# Substitutions in a minibinder against a MaoC-like protein

The target was a MaoC-like domain-containing protein from Alphaproteobacteria, possibly a single domain of it. The site comprised an exposed β-strand, the loops near the amino terminus and a neighbouring helix.

Target sequence: MIASLRPEQIETGASVSIEHRITEVDIDAFAALTGDVSPLHMDADFARSRGFRGRVAHGVLLSGFVSRLFGVHLPGRDCLLQSMTMKWAAPACAGDLLRFSATVSQISPAAGAMLAEVNVENVETGQLLAKGKVQAGFTGDVT

Starting binder, 65 residues: REVLTAAEARRLLREAPIGEALPPDAEPVPVEVEPDPDDPDRYLLYVVFTTRGERVVLVWPFRRR

In silico complex, binder last:
């Protein structure tokens, strides 16, 4: 099911979150798709030698779950992502349960634009892993 | 936090545009309401549902009057 919200229906402070456990299967699929086979993501012994708990998820893989917040839920089907700025404060490792959230900080129905602040957190430790800002437009304004 | 009756929750969902984000055959979910700490005239409506095996939490500001 995909949401269908128009900018006139959204106020600042509206938010959405999902939880997803990052797995080695997720990391493998992203690496297979993009070709980013860096050993930090692919080799657990290499990652541990560098001080991590295991295979590190690609930072931009996490941004894909952030994208889902907008494209599926808030605003959903009419969303067109225009910009995404992410700062990764700490890595996510395979097996971590993550929470991805977005909160609307500004909305302009006249401009057809929405700004949101995003967070990625480790649910089990409470650690902030990433934060960012997204600007989204809306398709389908012509008729 | 306030826990709404099913009738109250359905009424709020019909009046708020967030209903377009819910699956069409979703059953009523527990809905909580709390005051918005940043706006004394607003409340935050919490809606929880599952889609594709994942739990989704939506928070929707609204005004009571």

The binder's third strand lay alongside the target strand, with binder Val57 and Val59 making backbone hydrogen bonds to target Ser17 and Ser15. Every structure and binding effect described here was computed, and none was measured. Each trial made substitutions in the binder and was compared with the parent sequence, the best design up to that point.

## Trial 1: E54L + V57R + V59L

Binder Glu54 had a hydrogen bond to target His20 and a salt bridge to Arg68, while the two valines paired the strands. Predicted binding was weaker after these substitutions, and the complex could not be modelled reliably. Leucine cannot make either polar contact, and valine generally suits a strand better than its replacements, so several causes were possible.

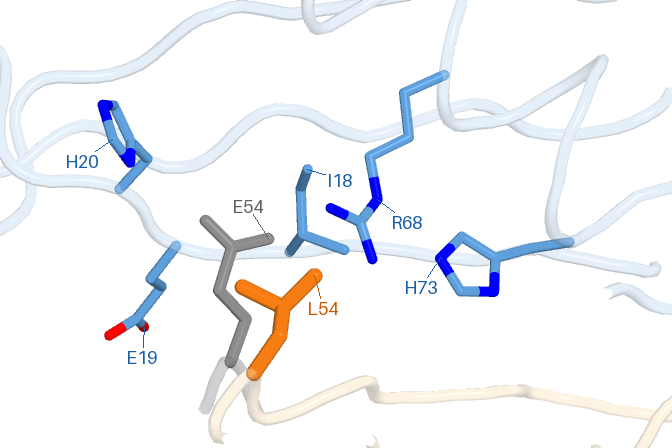
E54L near target His20 and Arg68, with the old side chain in gray, the new one in orange and target residues in blue. These views use one predicted model apiece and draw its polar contacts as dashes; a bond that most other predictions lack is treated as absent in the text.

## Trial 2: E54Q + V56Q + L58M

Next to Glu54 on the binder strand, Val56 rested against target Ile18 and His73, and Leu58 against Val16. Computed binding went down sharply, leaving the binder's placement uncertain. Removing a charge and putting a polar group into a hydrophobic contact may both have contributed.

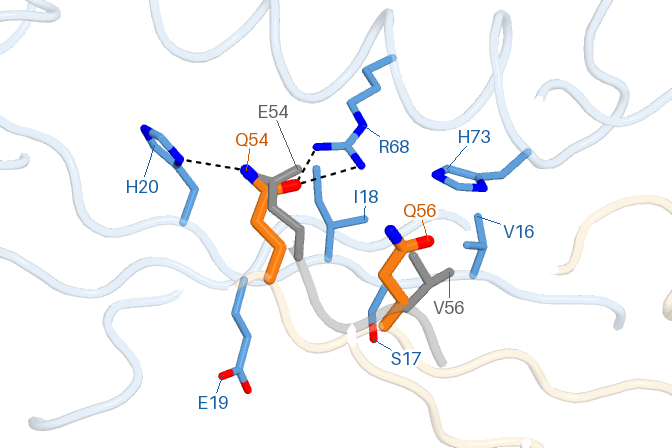
V56Q and E54Q near target Ile18, His20, Arg68 and His73.

## Trial 3: V57I + P61A

Binder Val57 paired with target Ser17, and binder Pro61 lay against Gly13 and Ala14. Predicted binding was much weaker, with no dependable model of the complex. Isoleucine resembles valine, which casts some suspicion on the loss of the rigid proline ring, but neither change was tested alone.

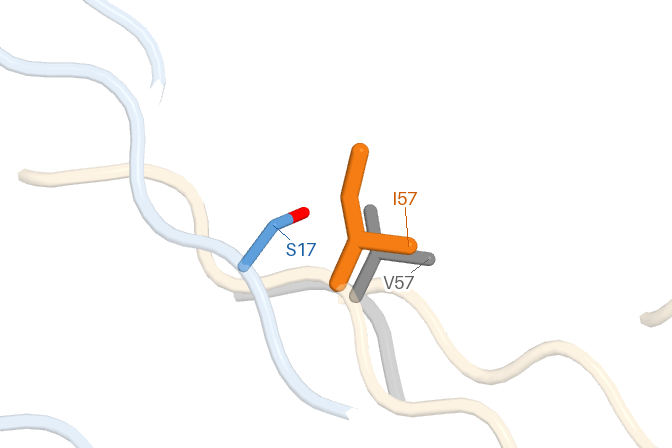
V57I beside target Ser17.

## Trial 4: R42T + R55I + W60L

Binder Arg42 bonded to target Glu11 and the Thr12 backbone, and Arg55 only grazed the target strand. Binder Trp60 covered target Leu5, Gln9, Ile10 and Ala14. Computed binding went down, and no clear arrangement emerged. Threonine cannot form the salt bridge, and leucine probably covered too little of the tryptophan's patch.

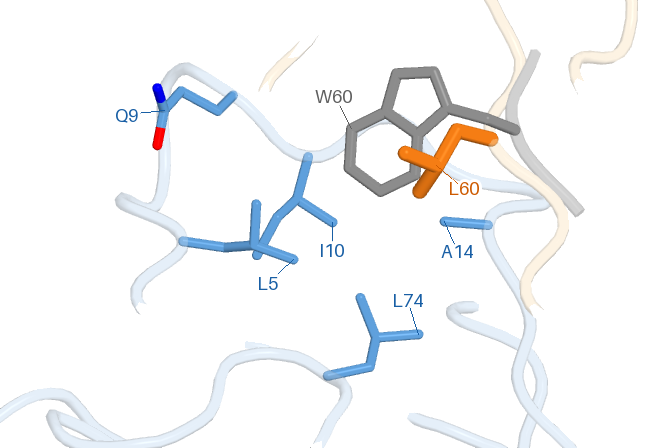
W60L among target Leu5, Gln9, Ile10 and Ala14.

## Trial 5: A21P + R42G + V57R

Binder Ala21 brushed target Ala3 and His73, Arg42 held Glu11, and Val57 paired with Ser17. The variant had far weaker predicted binding and could not be placed with confidence. Glycine removed the salt bridge, and both strand substitutions may have unsettled the binder's sheet.

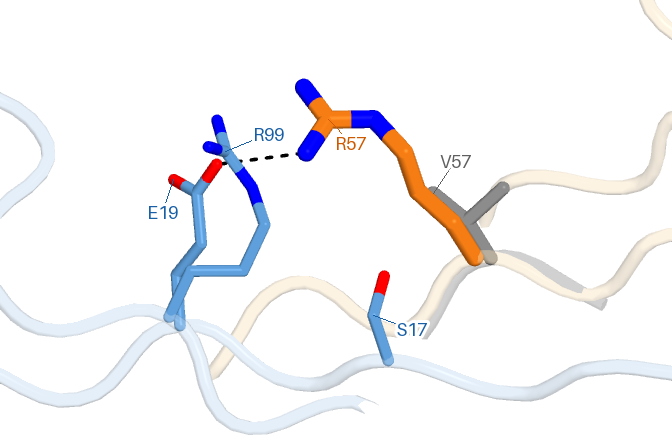
V57R near target Ser17, Glu19 and Arg99.

## Trial 6: E54Q + V56Y

These substitutions replaced the binder acid facing target His20 and Arg68 and the valine touching Ile18 and His73. Computed binding went down steeply, and the docking was unreliable. Tyrosine may have been too bulky for this space, though the lost charge could also account for the result.

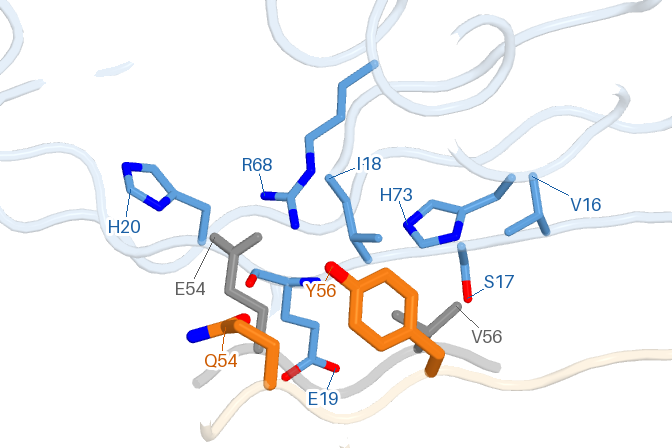
V56Y and E54Q, laid onto the earlier design's pose, near target Ile18, His20, Arg68 and His73.

## Trial 7: P23F + V57T + P61H

Binder Pro23 touched target Met1, Val57 paired with Ser17, and Pro61 sat against Gly13 and Ala14. Predicted binding was much weaker, without a trustworthy structure to inspect. Threonine keeps valine's branched shape, so exchanging compact prolines for aromatic rings was a plausible, unproven cause.

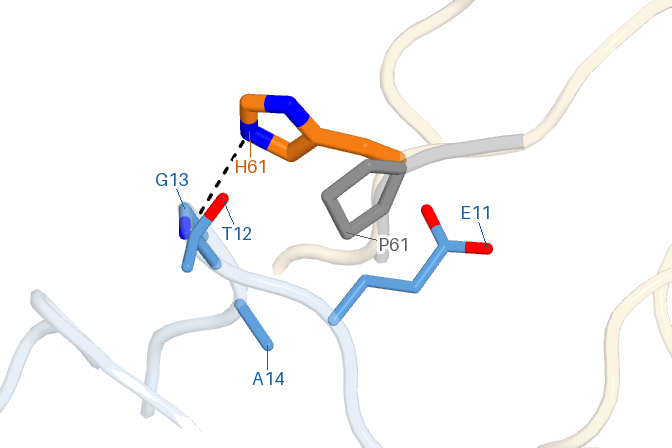
P61H near target Gly13 and Ala14.

## Trial 8: I18V + E20Q + E54P

In the binder's loop, Ile18 had no lasting contact and Glu20 skimmed target Ala3, Ser4 and Leu5. Binder Glu54 engaged target His20 and Arg68. Computed binding went down, and the binding mode was unresolved. Proline lacks the acid group and fits strands poorly, making it the likeliest cause.

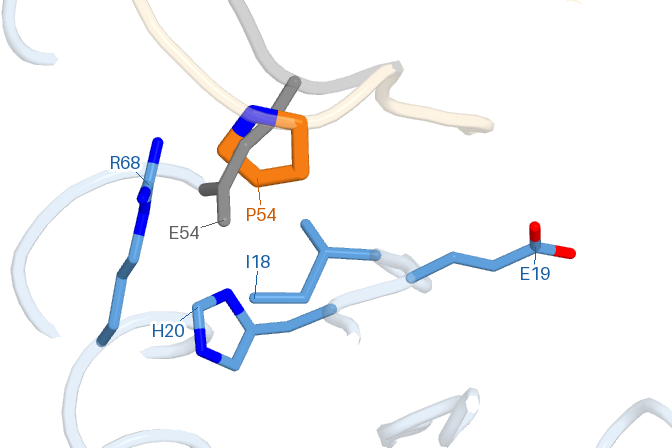
E54P near target His20 and Arg68.

## Trial 9: A21E + F49L + E54Q

Binder Phe49 leaned on target His73, which Ala21 touched lightly, and Glu54 bridged to Arg68. Predicted binding was far weaker, with no convincing placement. Like the other E54Q variants, this one gave up the salt bridge, but it also lost an aromatic contact.

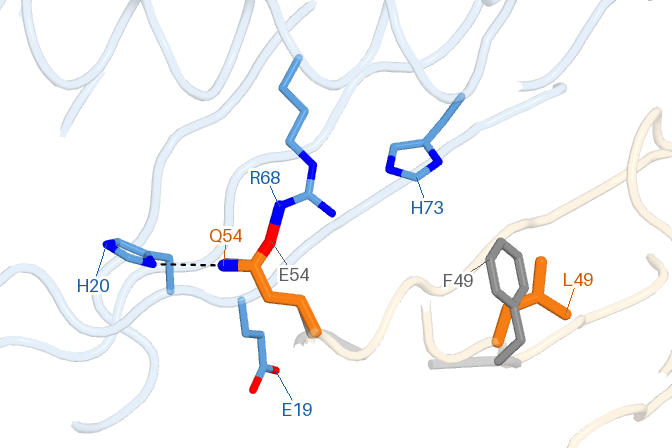
E54Q and F49L near target His20, Arg68 and His73.

## Trial 10: E20K + E54D

Binder Glu20 made only glancing contact with the target's first residues, whereas Glu54 bonded to His20 and Arg68. Computed binding went up, and this variant became the parent sequence.

Binder Asp54 kept both polar interactions and also nestled against target Ile18, His20 and Arg68, while Lys20 made no persistent contact. Binder Thr51 gained a backbone hydrogen bond to target Arg68, and binder Arg63 a salt bridge to Glu11. The shorter acid probably allowed a closer fit, although E20K may have contributed.

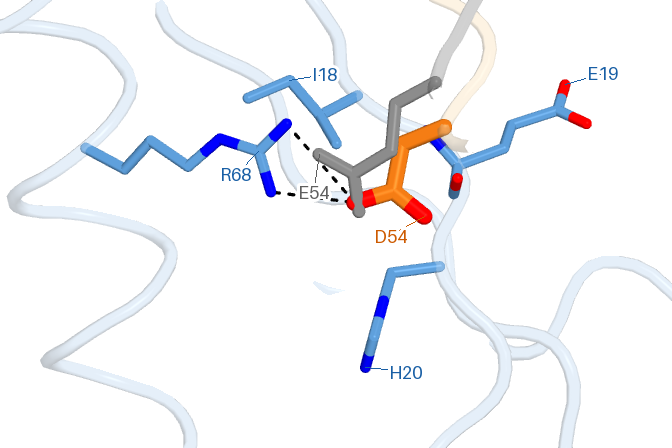
E54D near target Ile18, His20 and Arg68.

## Trial 11: D25E + D54H + R55I

In the new parent sequence, binder Asp54 held target His20 and Arg68, and Arg55 had a backbone hydrogen bond and a salt bridge to Glu19. Binder Asp25 made no regular contact. Predicted binding was much weaker.

Binder His54 still hydrogen-bonded to both partners but made no salt bridge, Ile55 scarcely reached the target, and Glu25 stayed free. Hydrogen bonds alone apparently could not make up for the lost charge pairs.

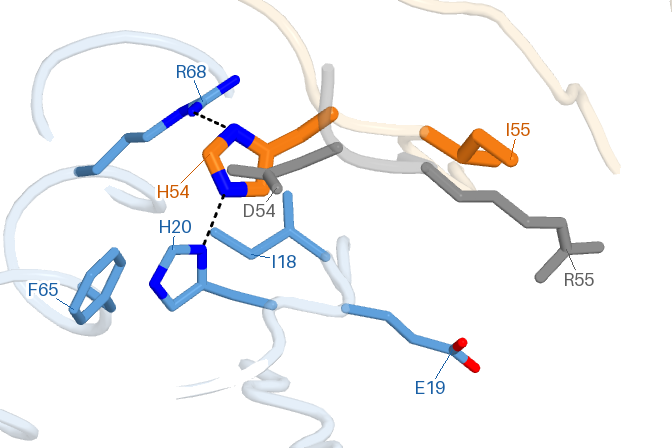
D54H and R55I near target Glu19, His20 and Arg68.

## Trial 12: A21Y + R42H

Binder Ala21 now rested on target Ala3, and Arg42 bonded to Glu11 and the Thr12 backbone. Computed binding went down.

Binder Tyr21 spread over target Ala3, Ser4 and Leu5 and hydrogen-bonded to the Ser4 backbone. However, binder His42 only grazed target Glu11, Arg63 lost its bridge to that residue, and Pro23 left Met1. The losses around target Glu11 probably outweighed the new loop contacts.

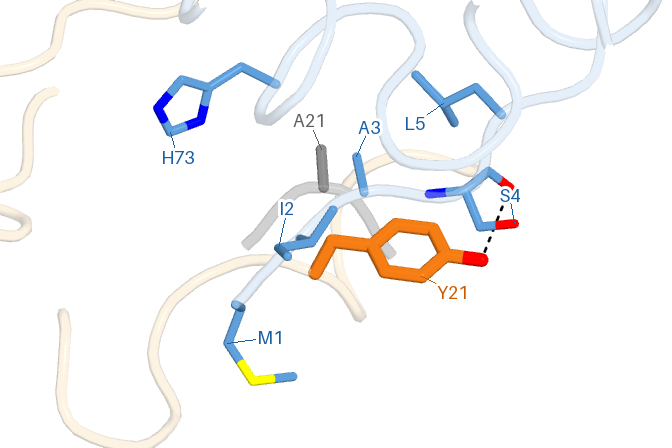
A21Y beside target Ala3, Ser4 and Leu5.

## Trial 13: I18A + P23D + V48E

Binder Ile18 brushed target Leu5, Pro23 touched Met1, and Val48 had no consistent partner. Predicted binding was essentially unchanged, and the parent sequence was kept.

Binder Asp23 still touched target Met1, Ala18 and Glu48 made no stable contacts, and binder Arg55 came near the like-charged target Arg99. These peripheral positions seemed tolerant.

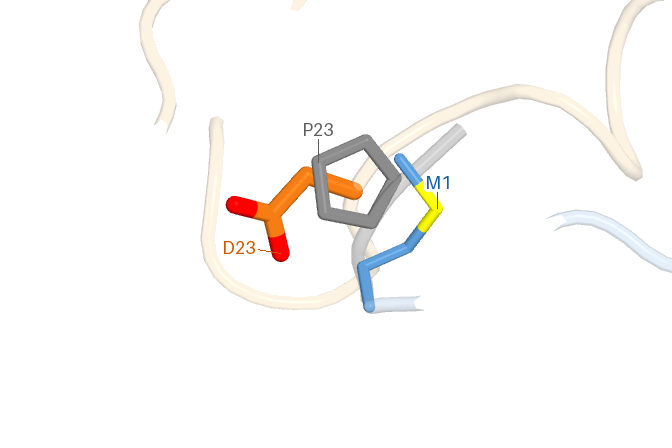
P23D beside target Met1.

## Trial 14: L22V + T51D + R52M

Binder Thr51 had a backbone hydrogen bond to target Arg68, while binder Arg52 placed a positive charge close to that same arginine. Binder Leu22 had no steady partner. Predicted binding was stronger, and all three substitutions entered the parent sequence.

Binder Asp51 kept the backbone bond, added a salt bridge to target Arg68 and lay against His73. Binder Met52 and Val22 lightly touched target Arg68 and Met1, respectively. Adding an attraction while removing a repulsion was the likely explanation.

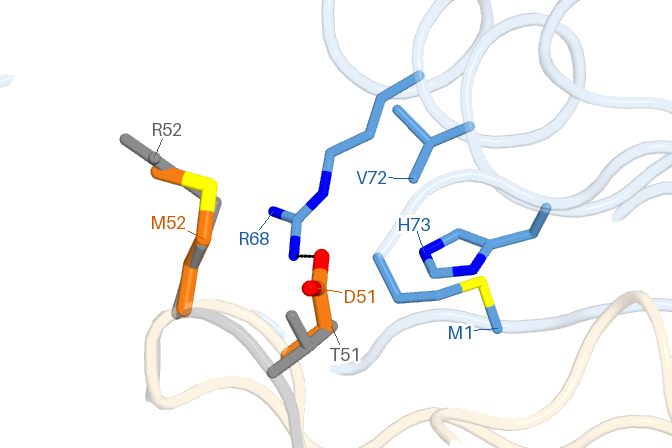
T51D and R52M near target Arg68 and His73.

## Trial 15: K20E + V48L + D51T

In this parent sequence, binder Lys20 shared a backbone hydrogen bond with target Ser4, Val48 was free, and Asp51 engaged Arg68 and His73. Computed binding went down.

Binder Thr51 retained only its backbone bond, and Glu20 merely skimmed target Met1. Binder Leu48 made no lasting contact, though Met52 settled against target Arg68. This partial reversal supported a role for the acid at binder position 51, without separating it from the loop change.

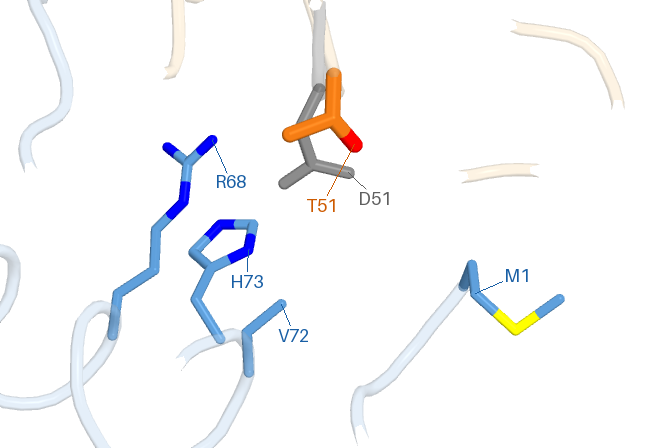
D51T near target Arg68 and His73.

## Trial 16: P23R + V56R + R63K

Binder Pro23 touched target Met1 and Val56 touched His73, while Arg63 had no persistent contact in this model. Computed binding went down a long way, and the complex lacked a reliable structure. Arginine at binder position 56 probably brought unwelcome bulk and charge near target Arg68. Like glutamine and tyrosine, it was larger and more polar than valine.

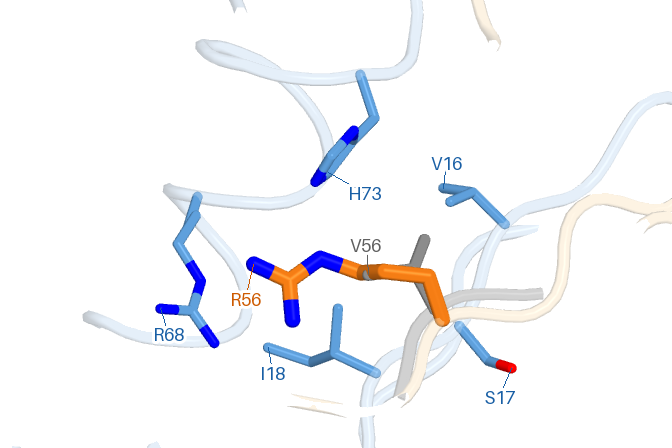
V56R near target Ile18, Arg68 and His73.

## Trial 17: L4F + G19A + P30S

Binder Leu4 and Gly19 lay in loops and Pro30 in the first strand, none in regular contact with the target. Computed binding went up, making this the parent sequence.

The new side chains made no steady contacts either, but binder Ile18 and Ala21 now pressed against target Leu5 and Ala3. Alanine may have stiffened the loop between them, although the contacts did not reveal which substitution mattered.

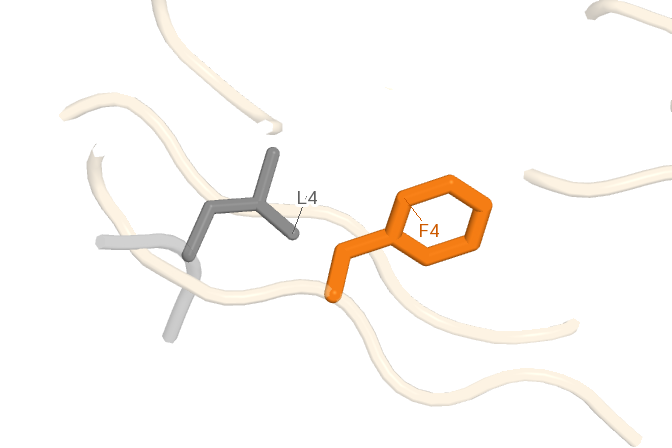
L4F, with the old binder laid onto the new pose and no target residue close enough to be drawn.

## Trial 18: D51V + V59L + W60Y

Binder Asp51 engaged target Arg68 and His73, Val59 paired with Ser15, and Trp60 covered the patch around Leu5 and Ile10. Predicted binding was far weaker.

Binder Leu59 preserved the pairing, but Val51 hardly touched its partners, and Tyr60 traded broad packing for a hydrogen bond to the target Gln9 backbone. Binder Arg42 lost its salt bridge, and Ile18 and Ala21 lost their contacts. New packing by binder Val56 on target Ile18 and Pro61 on Glu11 apparently could not offset damage at both ends of the interface.

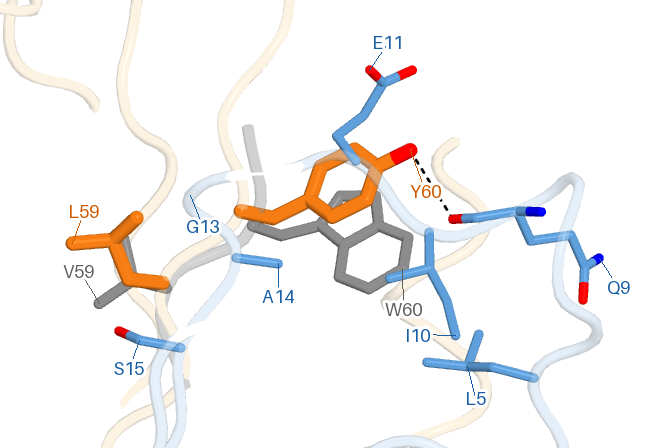
W60Y and V59L near target Leu5, Gln9, Ile10, Ala14 and Ser15.

## Trial 19: A21P + D51S + R63K

Binder Ala21 rested on target Ala3, Asp51 held Arg68 and His73, and Arg63 bridged to Glu11. Computed binding went down markedly.

Binder Ser51 kept only the backbone bond, Lys63 had no stable partner, and Pro21 made only faint contacts. Binder Trp60 gained target Leu74, but binder Pro17, Ile18 and Arg55 lost packing contacts. The missing salt bridges and a disturbed loop probably shared responsibility.

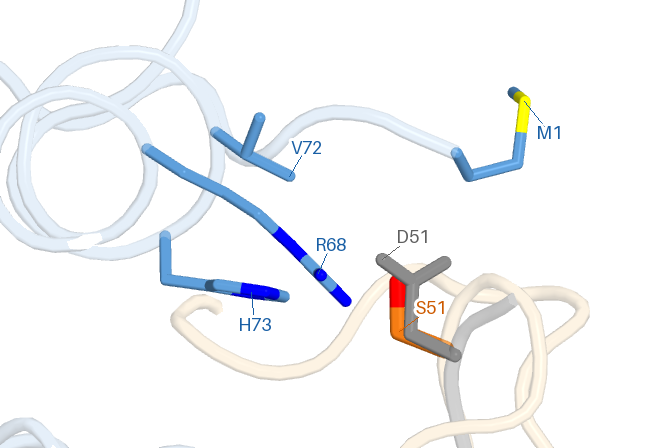
D51S near target Arg68 and His73.

## The final design

The best design came from trial 17 and carried L4F + G19A + E20K + L22V + P30S + T51D + R52M + E54D. Its interface was modelled with confidence, and its predicted binding was far stronger than that of the starting binder.

Final sequence: REVFTAAEARRLLREAPIAKAVPPDAEPVSVEVEPDPDDPDRYLLYVVFTDMGDRVVLVWPFRRR

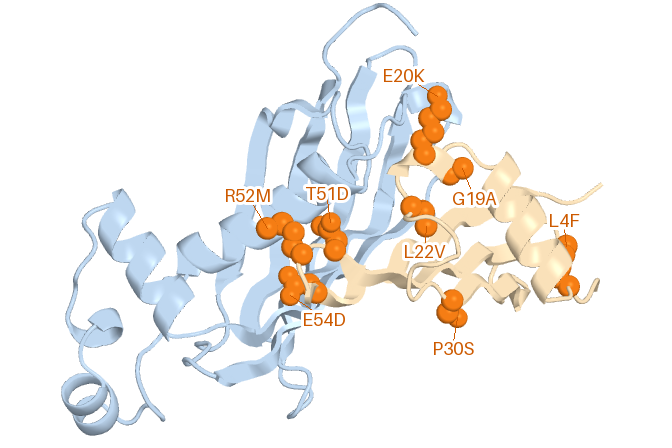
The final complex, with the target in pale blue, the binder in pale orange and side chains that differ from the start as orange spheres.

## What the predictions favored

The predictions favored a binder strand paired with the target's, joining binder Arg55, Val57 and Val59 to target Glu19, Ser17 and Ser15. Hydrophobic side chains accompanied it: a small Val56 at target His73, supported by Phe49, then Leu58 at Val16, a large Trp60 over Leu5, Gln9, Ile10 and Ala14, and a compact Pro61 at Gly13 and Ala14.

Complementary charges flanked this core. Target Arg68 was best served by aspartates at binder positions 51 and 54, the latter also bonding to His20, with an uncharged residue at 52. Target Glu11 paired with binder Arg42 and Arg63, and Glu19 with Arg55.

The predictions argued against removing those charges, placing larger polar residues at binder position 56, shrinking Trp60 or replacing Pro61. Because substitutions always came in groups, these preferences remained inferences about individual positions.